# Fitting a nanobody to an HMA domain-containing protein

A surface that mixes charged, polar and greasy groups poses a problem of exchange: a binder must displace water from the hydrophobic parts while giving any polar group it buries a new partner. The target here, an HMA domain-containing protein from Sphingobacteriaceae, offers such a surface across strands, loops and a helix.

The target sequence, possibly one domain of the protein, is: MKSLKFWMAIATLPFISLSARAQFLKAEIQVSGLTCSMCQLATQKALKTIPFISDIKPDLNKNIYVVTFKKDQPVELDQIKSKIKGAGFSVSDLAVVFNFENQKIENNYHFKYGGNIYHFMNVPARTLDGQVKLSLLDKDFVPSAEFKKIAAQTTYPCYKSGYMGKERVYHVTI

The starting nanobody is: DVQLQASGGGSVQAGGSLRLSCVASQNIDGLGGMGWYRQVPGSQRERVALIIGPLPVYAGSVEGRFTISRDNAKNSIYLQMNNLKPEDSAVYYCRANSYEFYWGQGTQVTVSS

Backbone model:
Amino acid sequence: MKSLKFWMAIATLPFISLSARAQFLKAEIQVSGLTCSMCQLATQKALKTIPFISDIKPDLNKNIYVVTFKKDQPVELDQIKSKIKGAGFSVSDLAVVFNFENQKIENNYHFKYGGNIYHFMNVPARTLDGQVKLSLLDKDFVPSAEFKKIAAQTTYPCYKSGYMGKERVYHVTI
Amino acid sequence: DVQLQASGGGSVQAGGSLRLSCVASQNIDGLGGMGWYRQVPGSQRERVALIIGPLPVYAGSVEGRFTISRDNAKNSIYLQMNNLKPEDSAVYYCRANSYEFYWGQGTQVTVSS
């Protein structure tokens, strides 16, 4: 009987019942500039120099780059912005997927992670568990006109400066 | 996942108006930010309007002409587009900040001079 020949080893696979760690998983990056293949290649090369990125896939149907982060390495979102700027382009939209572990949030909640603060703007009170997409609202992560409008209409000094004291504060929504 | 489908596109003469609608597959009350995007073939997608809680934010090229609104009871967001110009011609997409990266097919807006 063929089913008996497939009894090998399946029952001996270890169940790794690890709770998923709170961590950044991937980002979706839209870059302002020409859509030519050389411009896309230059952007991809710049992103490849970032040590916490493991994979980069352009999505030509949506004109974005999907980057996958390495596990257990600190993610510094300013490095993404800086490398794209150094290549002669700018970020026009950045969303990151973060895996949360039963994290309660509310509007204006300051989530400390990896040496940085992530300020939740204009979100309802809720518990985040599993993969959640966060959109960045900070200077140089959105078009400058959008940043200026948000900055003019918010009272948060850390939004304009990007800092609370010496700590970097990114501003996110869900 | 939340899926959003844009509709209400069409052809219009310059100076005309259109109203785009976007209906969500589930309740949008819990979402913090939503937006309208447009893309001309061969160009990158741009955000034309974003609503963050009560705060609307517009691209400079559409400010004063476009209005984003949100109707949580109907699980919908809208884009009222007035005084349309030929450069507004594009495929328009709506997006909620959701768990998954999904854009759908969008709705075509064509403005003739």
């Amino acid at each position: 009987m063929k089913s008996l020949k497939f009894w090998m080893a399946i029952a001996t696979l270890p169940f790794i019942s690890l709770s998923a760690r709170a961590q950044f998983l991937k980002a979706e990056i839209q870059v302002s500039g020409l859509t030519c293949s050389m411009c896309q290649l230059a952007t991809q090369k710049a992103l490849k120099t970032i040590p916490f990125i493991s994979d980069i896939k352009p999505d030509l149907n949506k004109n974005i780059y999907v980057v996958t982060f390495k596990k257990d390495q600190p993610v510094e979102l300013d490095q993404i912005k800086s490398k794209i700027k150094g290549a002669g382009f700018s970020v026009s939209d950045l969303a990151v997927v973060f895996n949360f572990e039963n994290q309660k949030i509310e509007n204006n909640y300051h989530f400390k992670y990896g040496g940085n603060i992530y300020h939740f703007m204009n979100v309802p009170a809720r518990t985040l568990d599993g993969q959640v997409k966060l959109s960045l609202l900070d200077k140089d992560f959105v078009p400058s006109a959008e940043f200026k409008k948000i900055a003019a209409q918010t009272t948060y000094p850390c939004y304009k400066s990007g800092y609370m004291g010496k700590e970097r504060v990114y501003h996110v929504t869900i | 996942d939340v899926q959003l489908q844009a509709s209400g596109g069409g052809s219009v003469q310059a100076g005309g108006s259109l109203r785009l609608s976007c209906v969500a597959s589930q309740n949008i009350d819990g979402l913090g930010g939503m937006g309208w995007y447009r893309q001309v073939p061969g160009s990158q997608r741009e955000r034309v309007a974003l609503i963050i809680g009560p705060l609307p934010v517009y691209a400079g090229s559409v400010e004063g002409r476009f209005t984003i609104s949100r109707d949580n009871a109907k699980n919908s967001i809208y884009l009222q587009m007035n005084n349309l110009k030929p450069e507004d011609s594009a495929v328009y997409y709506c997006r909620a900040n959701s768990y998954e990266f999904y854009w759908g097919q969008g709705t075509q807006v064509t403005v003739s001079s």

Numbering is sequential along each chain and follows no antibody scheme. All structures and binding outcomes are computed predictions, with no affinity measurements behind them. Each variant is built on, and compared with, the baseline, meaning the best design so far.

## The CDR2 loop

L55A+P56L shortens one CDR2 side chain and replaces the proline beside it. The starting design has no reliable placement on the target, so neither original residue has known contacts. In terms of predicted binding, the pair is a step backward. The variant cannot be placed either, leaving the decline unexplained, and it is set aside.

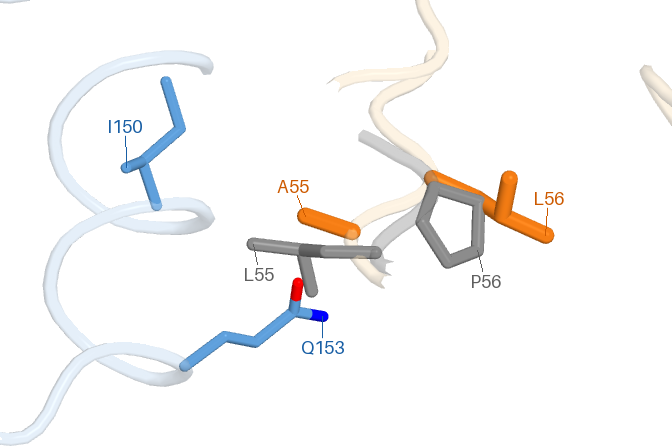
L55A+P56L with target Ile150 and Gln153, showing old side chains in gray, new ones in orange and target residues in blue. In every panel, a dashed line is a polar contact in that particular model; the text counts only contacts that most of the models share.

V57I adds a methylene group to binder Val57, whose partners are likewise unknown. With this mutation, binding is expected to stay about flat. The binding mode remains uncertain, so the tie says little about the position, and valine stays.

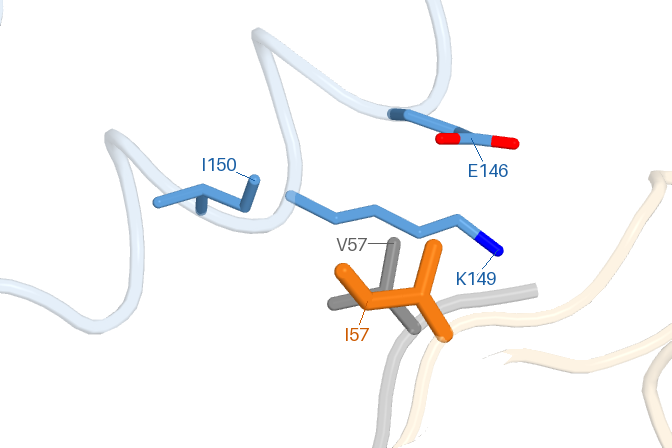
V57I with target Glu146, Lys149 and Ile150.

## CDR3, CDR1 and the target's strands and C-terminus

Y99G removes the side chain of CDR3's Tyr99, which also has no assignable contacts. Predicted binding rises sharply. The complex now takes a definite shape, with Gly99 hydrogen-bonded, backbone to backbone, to target Lys133. Glycine can adopt conformations that other residues find costly, which probably helps the loop meet this strand. Y99G enters the baseline.

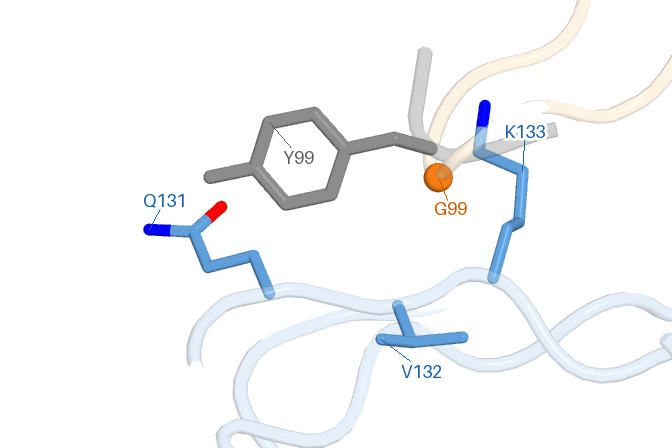
Y99G with target Gln131, Val132 and Lys133.

G33T adds a side chain in CDR1, where Gly33 shares a main-chain hydrogen bond with the target's C-terminal Ile174. The variant is predicted to bind more tightly than the baseline. Thr33 preserves that bond and also rests against target Thr173 and Ile174. A small branched side chain seems to add packing while suiting an extended backbone, and G33T is carried forward.

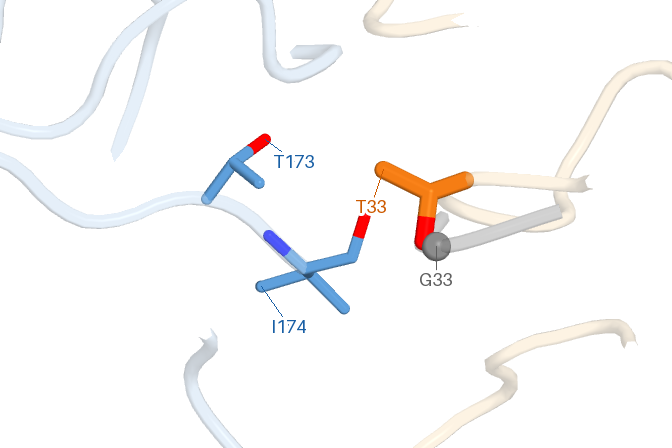
G33T with target Thr173 and Ile174.

F101Y adds a hydroxyl to binder Phe101, which lies against target Ala95 and Lys133. This form grips the target less tightly in the model. Tyr101 still meets Lys133 but leaves Ala95, and packing by binder Thr33, Ile52 and Glu100 thins, although binder Arg47 gains a hydrogen bond to target Ser92. The hydroxyl may be awkward in a spot suited to a nonpolar ring. Phenylalanine stays.

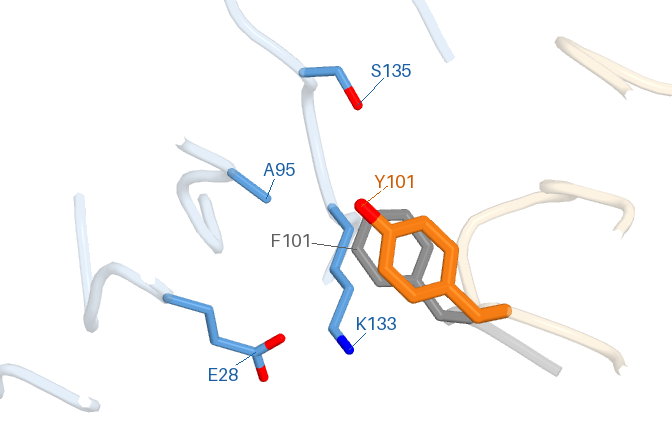
F101Y with target Glu28, Ala95, Lys133 and Ser135.

S98D puts a negative charge at binder Ser98, which has no lasting contact with the target. The modelled complex is about equally stable. Asp98 forms a salt bridge with target Arg126, but pairing charges at a surface often repays little more than the cost of taking them from water, which may explain the tie. Serine is retained.

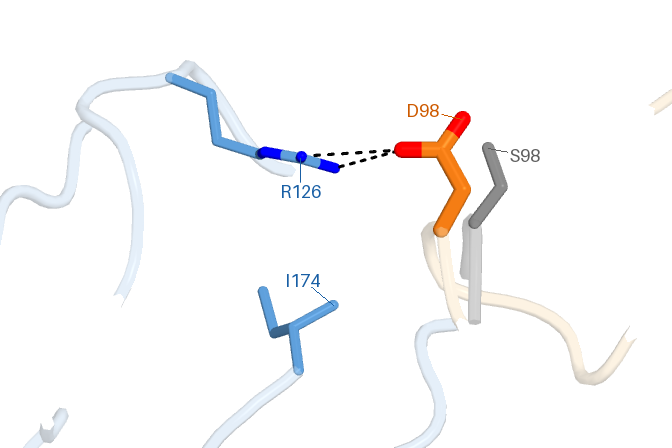
S98D with target Arg126 and Ile174.

G99M places a flexible side chain on the binder glycine that bonds to the backbone of target Lys133. For predicted binding, this is a step backward. Met99 keeps the bond and reaches target Leu128 and Val132, but binder Asn97 loses its own bond to Lys133, while Thr33 and Ile52 lose packing. A side chain can fit here, then, but apparently by displacing other parts of the interface. Glycine remains.

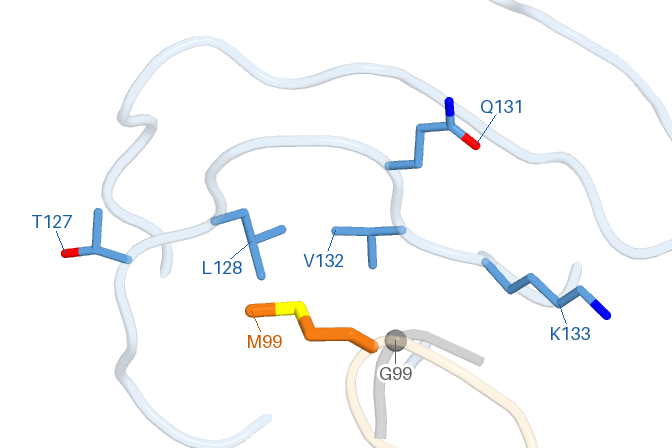
G99M with target Thr127, Leu128, Gln131, Val132 and Lys133.

## Contacts across all three CDRs

V57R brings a long, charged side chain to binder Val57, which now sits against Glu146, Lys149 and Ile150 of the target helix. Binding is expected to go down steeply. The nanobody no longer settles into a credible position. Despite the nearby glutamate, arginine is probably too large and polar for a spot on Ile150, and may be repelled by Lys149. The mutation is dropped.

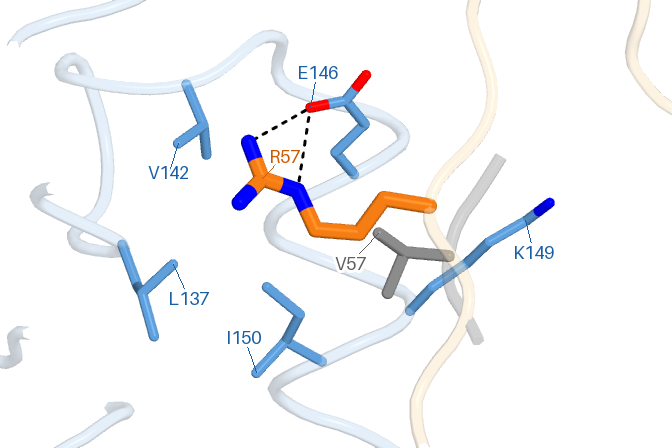
V57R with target Leu137, Val142, Glu146, Lys149 and Ile150.

G30Y+N97D alters CDR1 and CDR3 together. The backbone of Gly30 hydrogen-bonds to target Arg126, while Asn97 bonds to the backbone of target Lys133 and touches Ile174. Predicted binding drops sharply, and the placement becomes uncertain. Aspartate lacks asparagine's side-chain hydrogen-bond donor and would bring charge near the target's C-terminus. That is a plausible cause, though Tyr30 may contribute, and neither is kept.

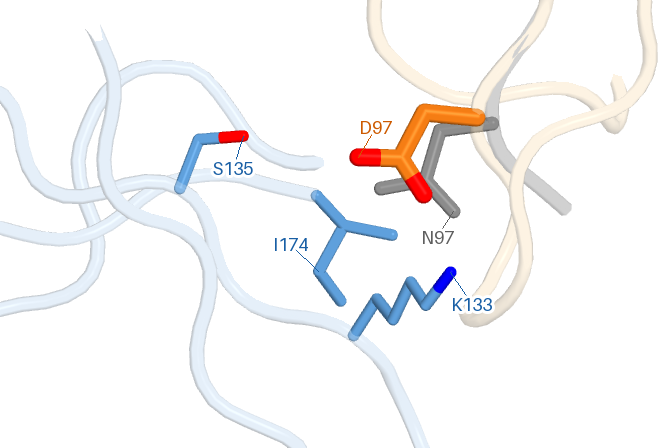
N97D, laid onto the earlier design's pose, with target Lys133, Ser135 and Ile174.

G30Q+N97F changes the same binder residues, with their links to target Arg126, Lys133 and Ile174. The variant should, by prediction, bind far less tightly than the baseline. Again no dependable arrangement emerges. Phenylalanine's ring cannot replace the amide's hydrogen bond, so both pairs are consistent with a need for Asn97, although neither isolates it. The baseline stands.

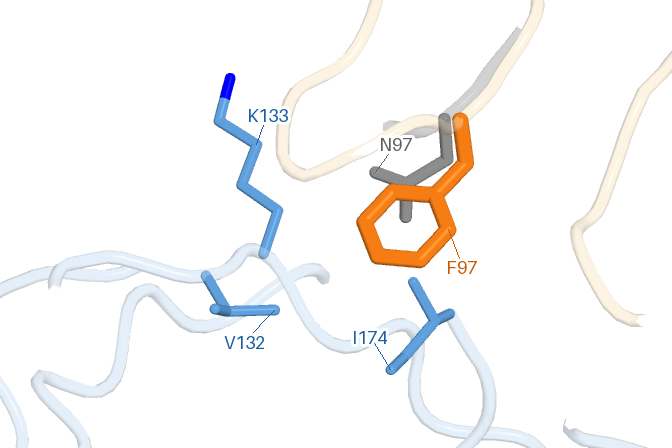
N97F, laid onto the earlier design's pose, with target Val132, Lys133 and Ile174.

E100L+F101W replaces binder Glu100, which lies along target Lys133 and forms a salt bridge with it, and Phe101, which covers Ala95 and Lys133. The computed grip is much weaker. Leu100 only grazes target Gln131, Trp101 keeps the ring's partners, and binder Thr33 and Ile52 lose packing. The missing charge pair, the larger ring or both could be responsible, and the pair is discarded.

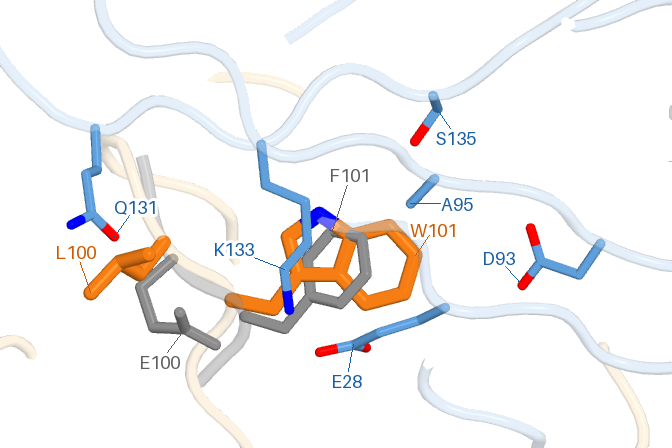
E100L+F101W with target Glu28, Asp93, Ala95, Gln131, Lys133 and Ser135.

G53I+G99A gives side chains to binder Gly53, which brushes target Asn122, and Gly99, the backbone partner of target Lys133. The complex is predicted to be far less stable, and its geometry becomes unreliable. A cost from Ala99 would agree with the tyrosine and methionine results, but Ile53 could equally distort CDR2. Both glycines stay.

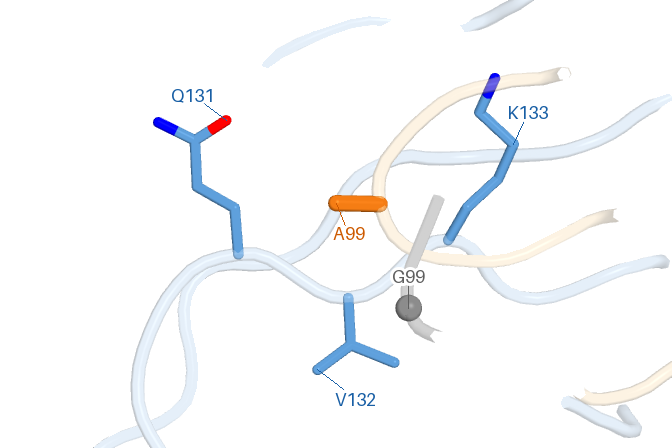
G99A with target Gln131, Val132 and Lys133.

## The target's helix and the loop around Asn122

L55M straightens the branched side chain of binder Leu55, which leans on target Ile150 and Gln153. In predicted binding, it is neither a clear gain nor a loss. Met55 keeps both partners. Binder Pro56 gains a backbone hydrogen bond to Gln153 and Arg47 bonds to target Ser92, while binder Ile52, Pro54 and Val57 lose some packing. The changes seem to cancel, and leucine is retained.

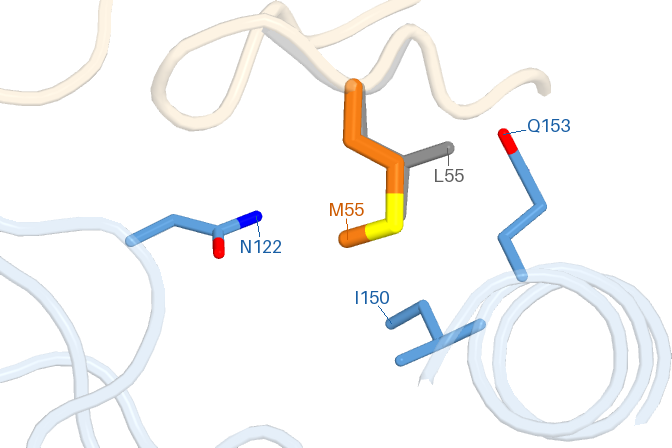
L55M with target Asn122, Ile150 and Gln153.

L55F+E100D puts a ring at that same helix contact and shortens the binder acid paired with target Lys133. Binding is expected to go down. Asp100 maintains the salt bridge, but Phe55 trades target Ile150 for Asn122, and binder Ile52 loses its hold on Asn122. The ring may be displacing its neighbour, though the shorter acid cannot be cleared. Neither is adopted.

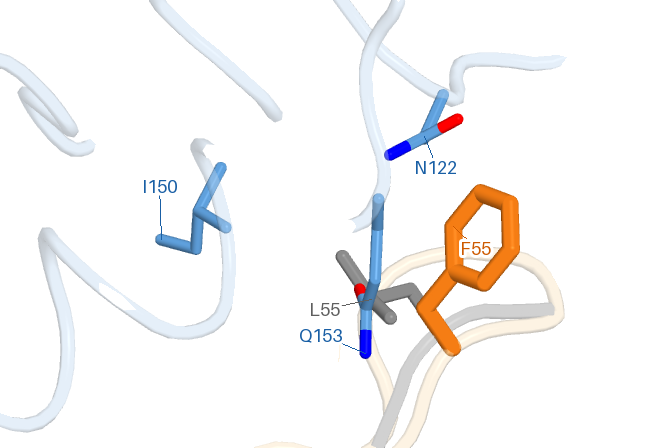
L55F with target Asn122, Ile150 and Gln153.

G30Y+L55Y introduces tyrosines at binder Gly30, bonded to target Arg126, and Leu55, set against Ile150 and Gln153. Predicted binding falls steeply. Tyr30 keeps the backbone bond, while Tyr55 touches and hydrogen-bonds to Gln153 but leaves Ile150. As with Phe55, binder Ile52 loses its bond to target Asn122, and binder Thr33 and Val57 also lose packing. An aromatic residue at 55 looks unsuitable, although Tyr30 may share the blame. The baseline is unchanged.

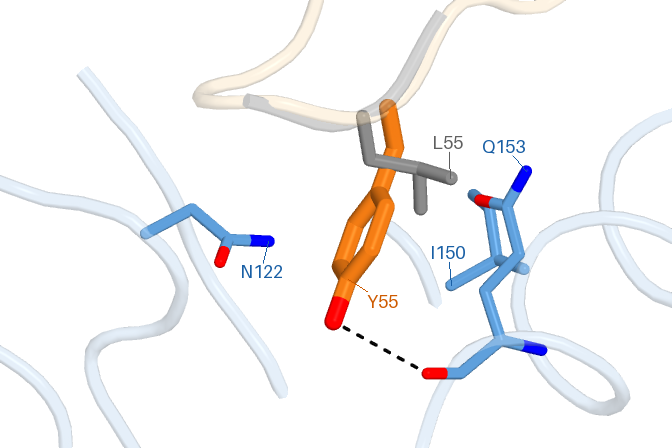
L55Y with target Asn122, Ile150 and Gln153.

V57L lengthens the binder valine that touches target Glu146, Lys149 and Ile150. The variant is predicted to bind less tightly. Leu57 meets the same residues, yet binder Ile52 slips off Ile150 and Pro54 off target Asn122, even as binder Arg95 pairs with target Asp93. Leucine branches farther from the backbone than valine or isoleucine and may push CDR2 outward. Valine is kept.

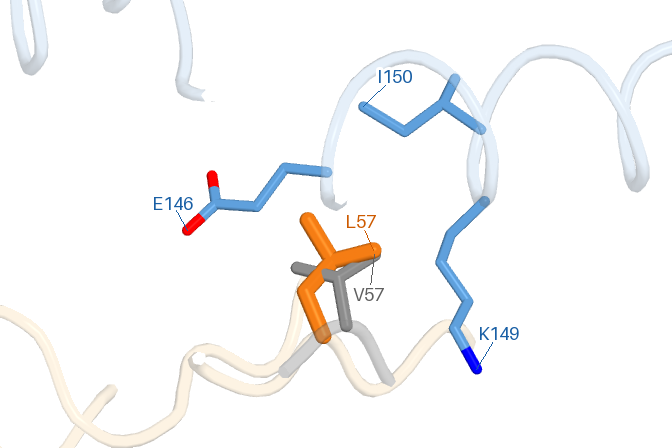
V57L with target Glu146, Lys149 and Ile150.

G32F+T33L enlarges binder Gly32, which skims target Ile174, and Thr33, which packs against Thr173 and Ile174 and bonds to the latter's backbone. This form grips far less tightly in the model. Phe32 reaches target Asn122 and Pro124, but Leu33 retains only Thr173. Binder Ile52 and Asn97 lose their hydrogen bonds too, and new polar links from binder Arg47 and Arg95 do not compensate. The combined bulk probably pries CDR1 off the C-terminus, and the pair is rejected.

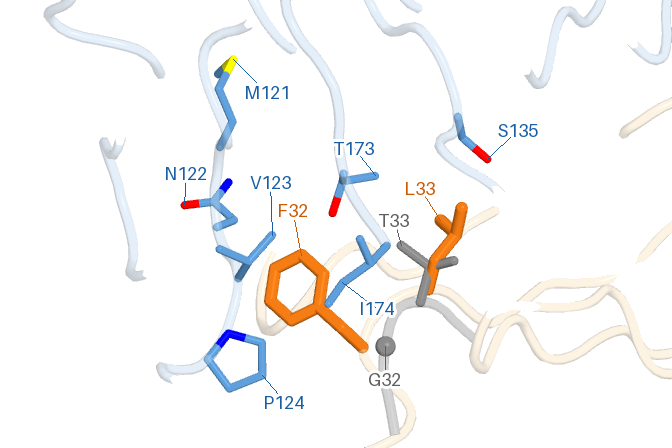
G32F+T33L with target Met121, Asn122, Val123, Pro124, Ser135, Thr173 and Ile174.

P56L+Y58Q changes binder Pro56, in slight contact with target Lys149, and Tyr58, which grazes Ala145 and Glu146. The modelled complex is more stable. The backbone of Leu56 hydrogen-bonds to target Gln153, Gln58 lightly touches Glu146 and Lys149, and binder Arg47 bonds to target Ser92, while binder Ile52 and Leu55 lose some packing. Removing proline may let CDR2 reseat, but neither mutation is isolated, and similar bonds appear in variants that gain nothing. Both are carried forward.

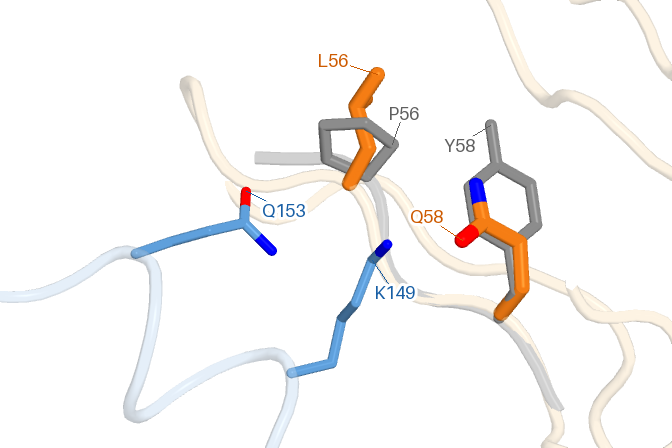
P56L+Y58Q with target Lys149 and Gln153.

## What this target wants

The best design combines G33T+P56L+Y58Q+Y99G. It is predicted to bind far better than the start, with a confidently modelled interface.

Its sequence is: DVQLQASGGGSVQAGGSLRLSCVASQNIDGLGTMGWYRQVPGSQRERVALIIGPLLVQAGSVEGRFTISRDNAKNSIYLQMNNLKPEDSAVYYCRANSGEFYWGQGTQVTVSS

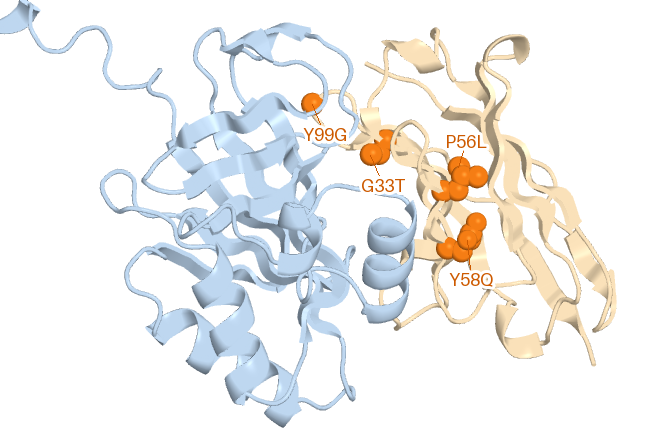
The final complex, with the target in pale blue, the binder in pale orange and side chains that differ from the start as orange spheres.

The predictions favor a binder whose backbone comes close to the target's at Lys133 and Ile174. Gly99 and Thr33 are the best-supported choices there, since each improves predicted binding on its own. Around target Lys133, the favored design also has an amide at 97, an acid at 100 and phenylalanine at 101, though only the last is tested alone.

At the helix, the predictions favor compact valine at binder 57 and leucine or methionine at 55, with Leu56 and Gln58 supported as a pair. Binder Ile52 and Pro54 hold target Asn122, and Gly30 bonds to Arg126. The framework contributes through Gln44 and Arg45 near target Gln30, and through Arg47's salt bridges to Asp93 and Glu146, although these positions are never varied.

The predictions argue against side chains at binder 99, arginine or leucine at 57 and tyrosine at 101. Less certainly, they disfavor rings at 55, added bulk at 32 and 33, and replacing Asn97. A new contact is worth little here if making it disturbs the contacts already in place.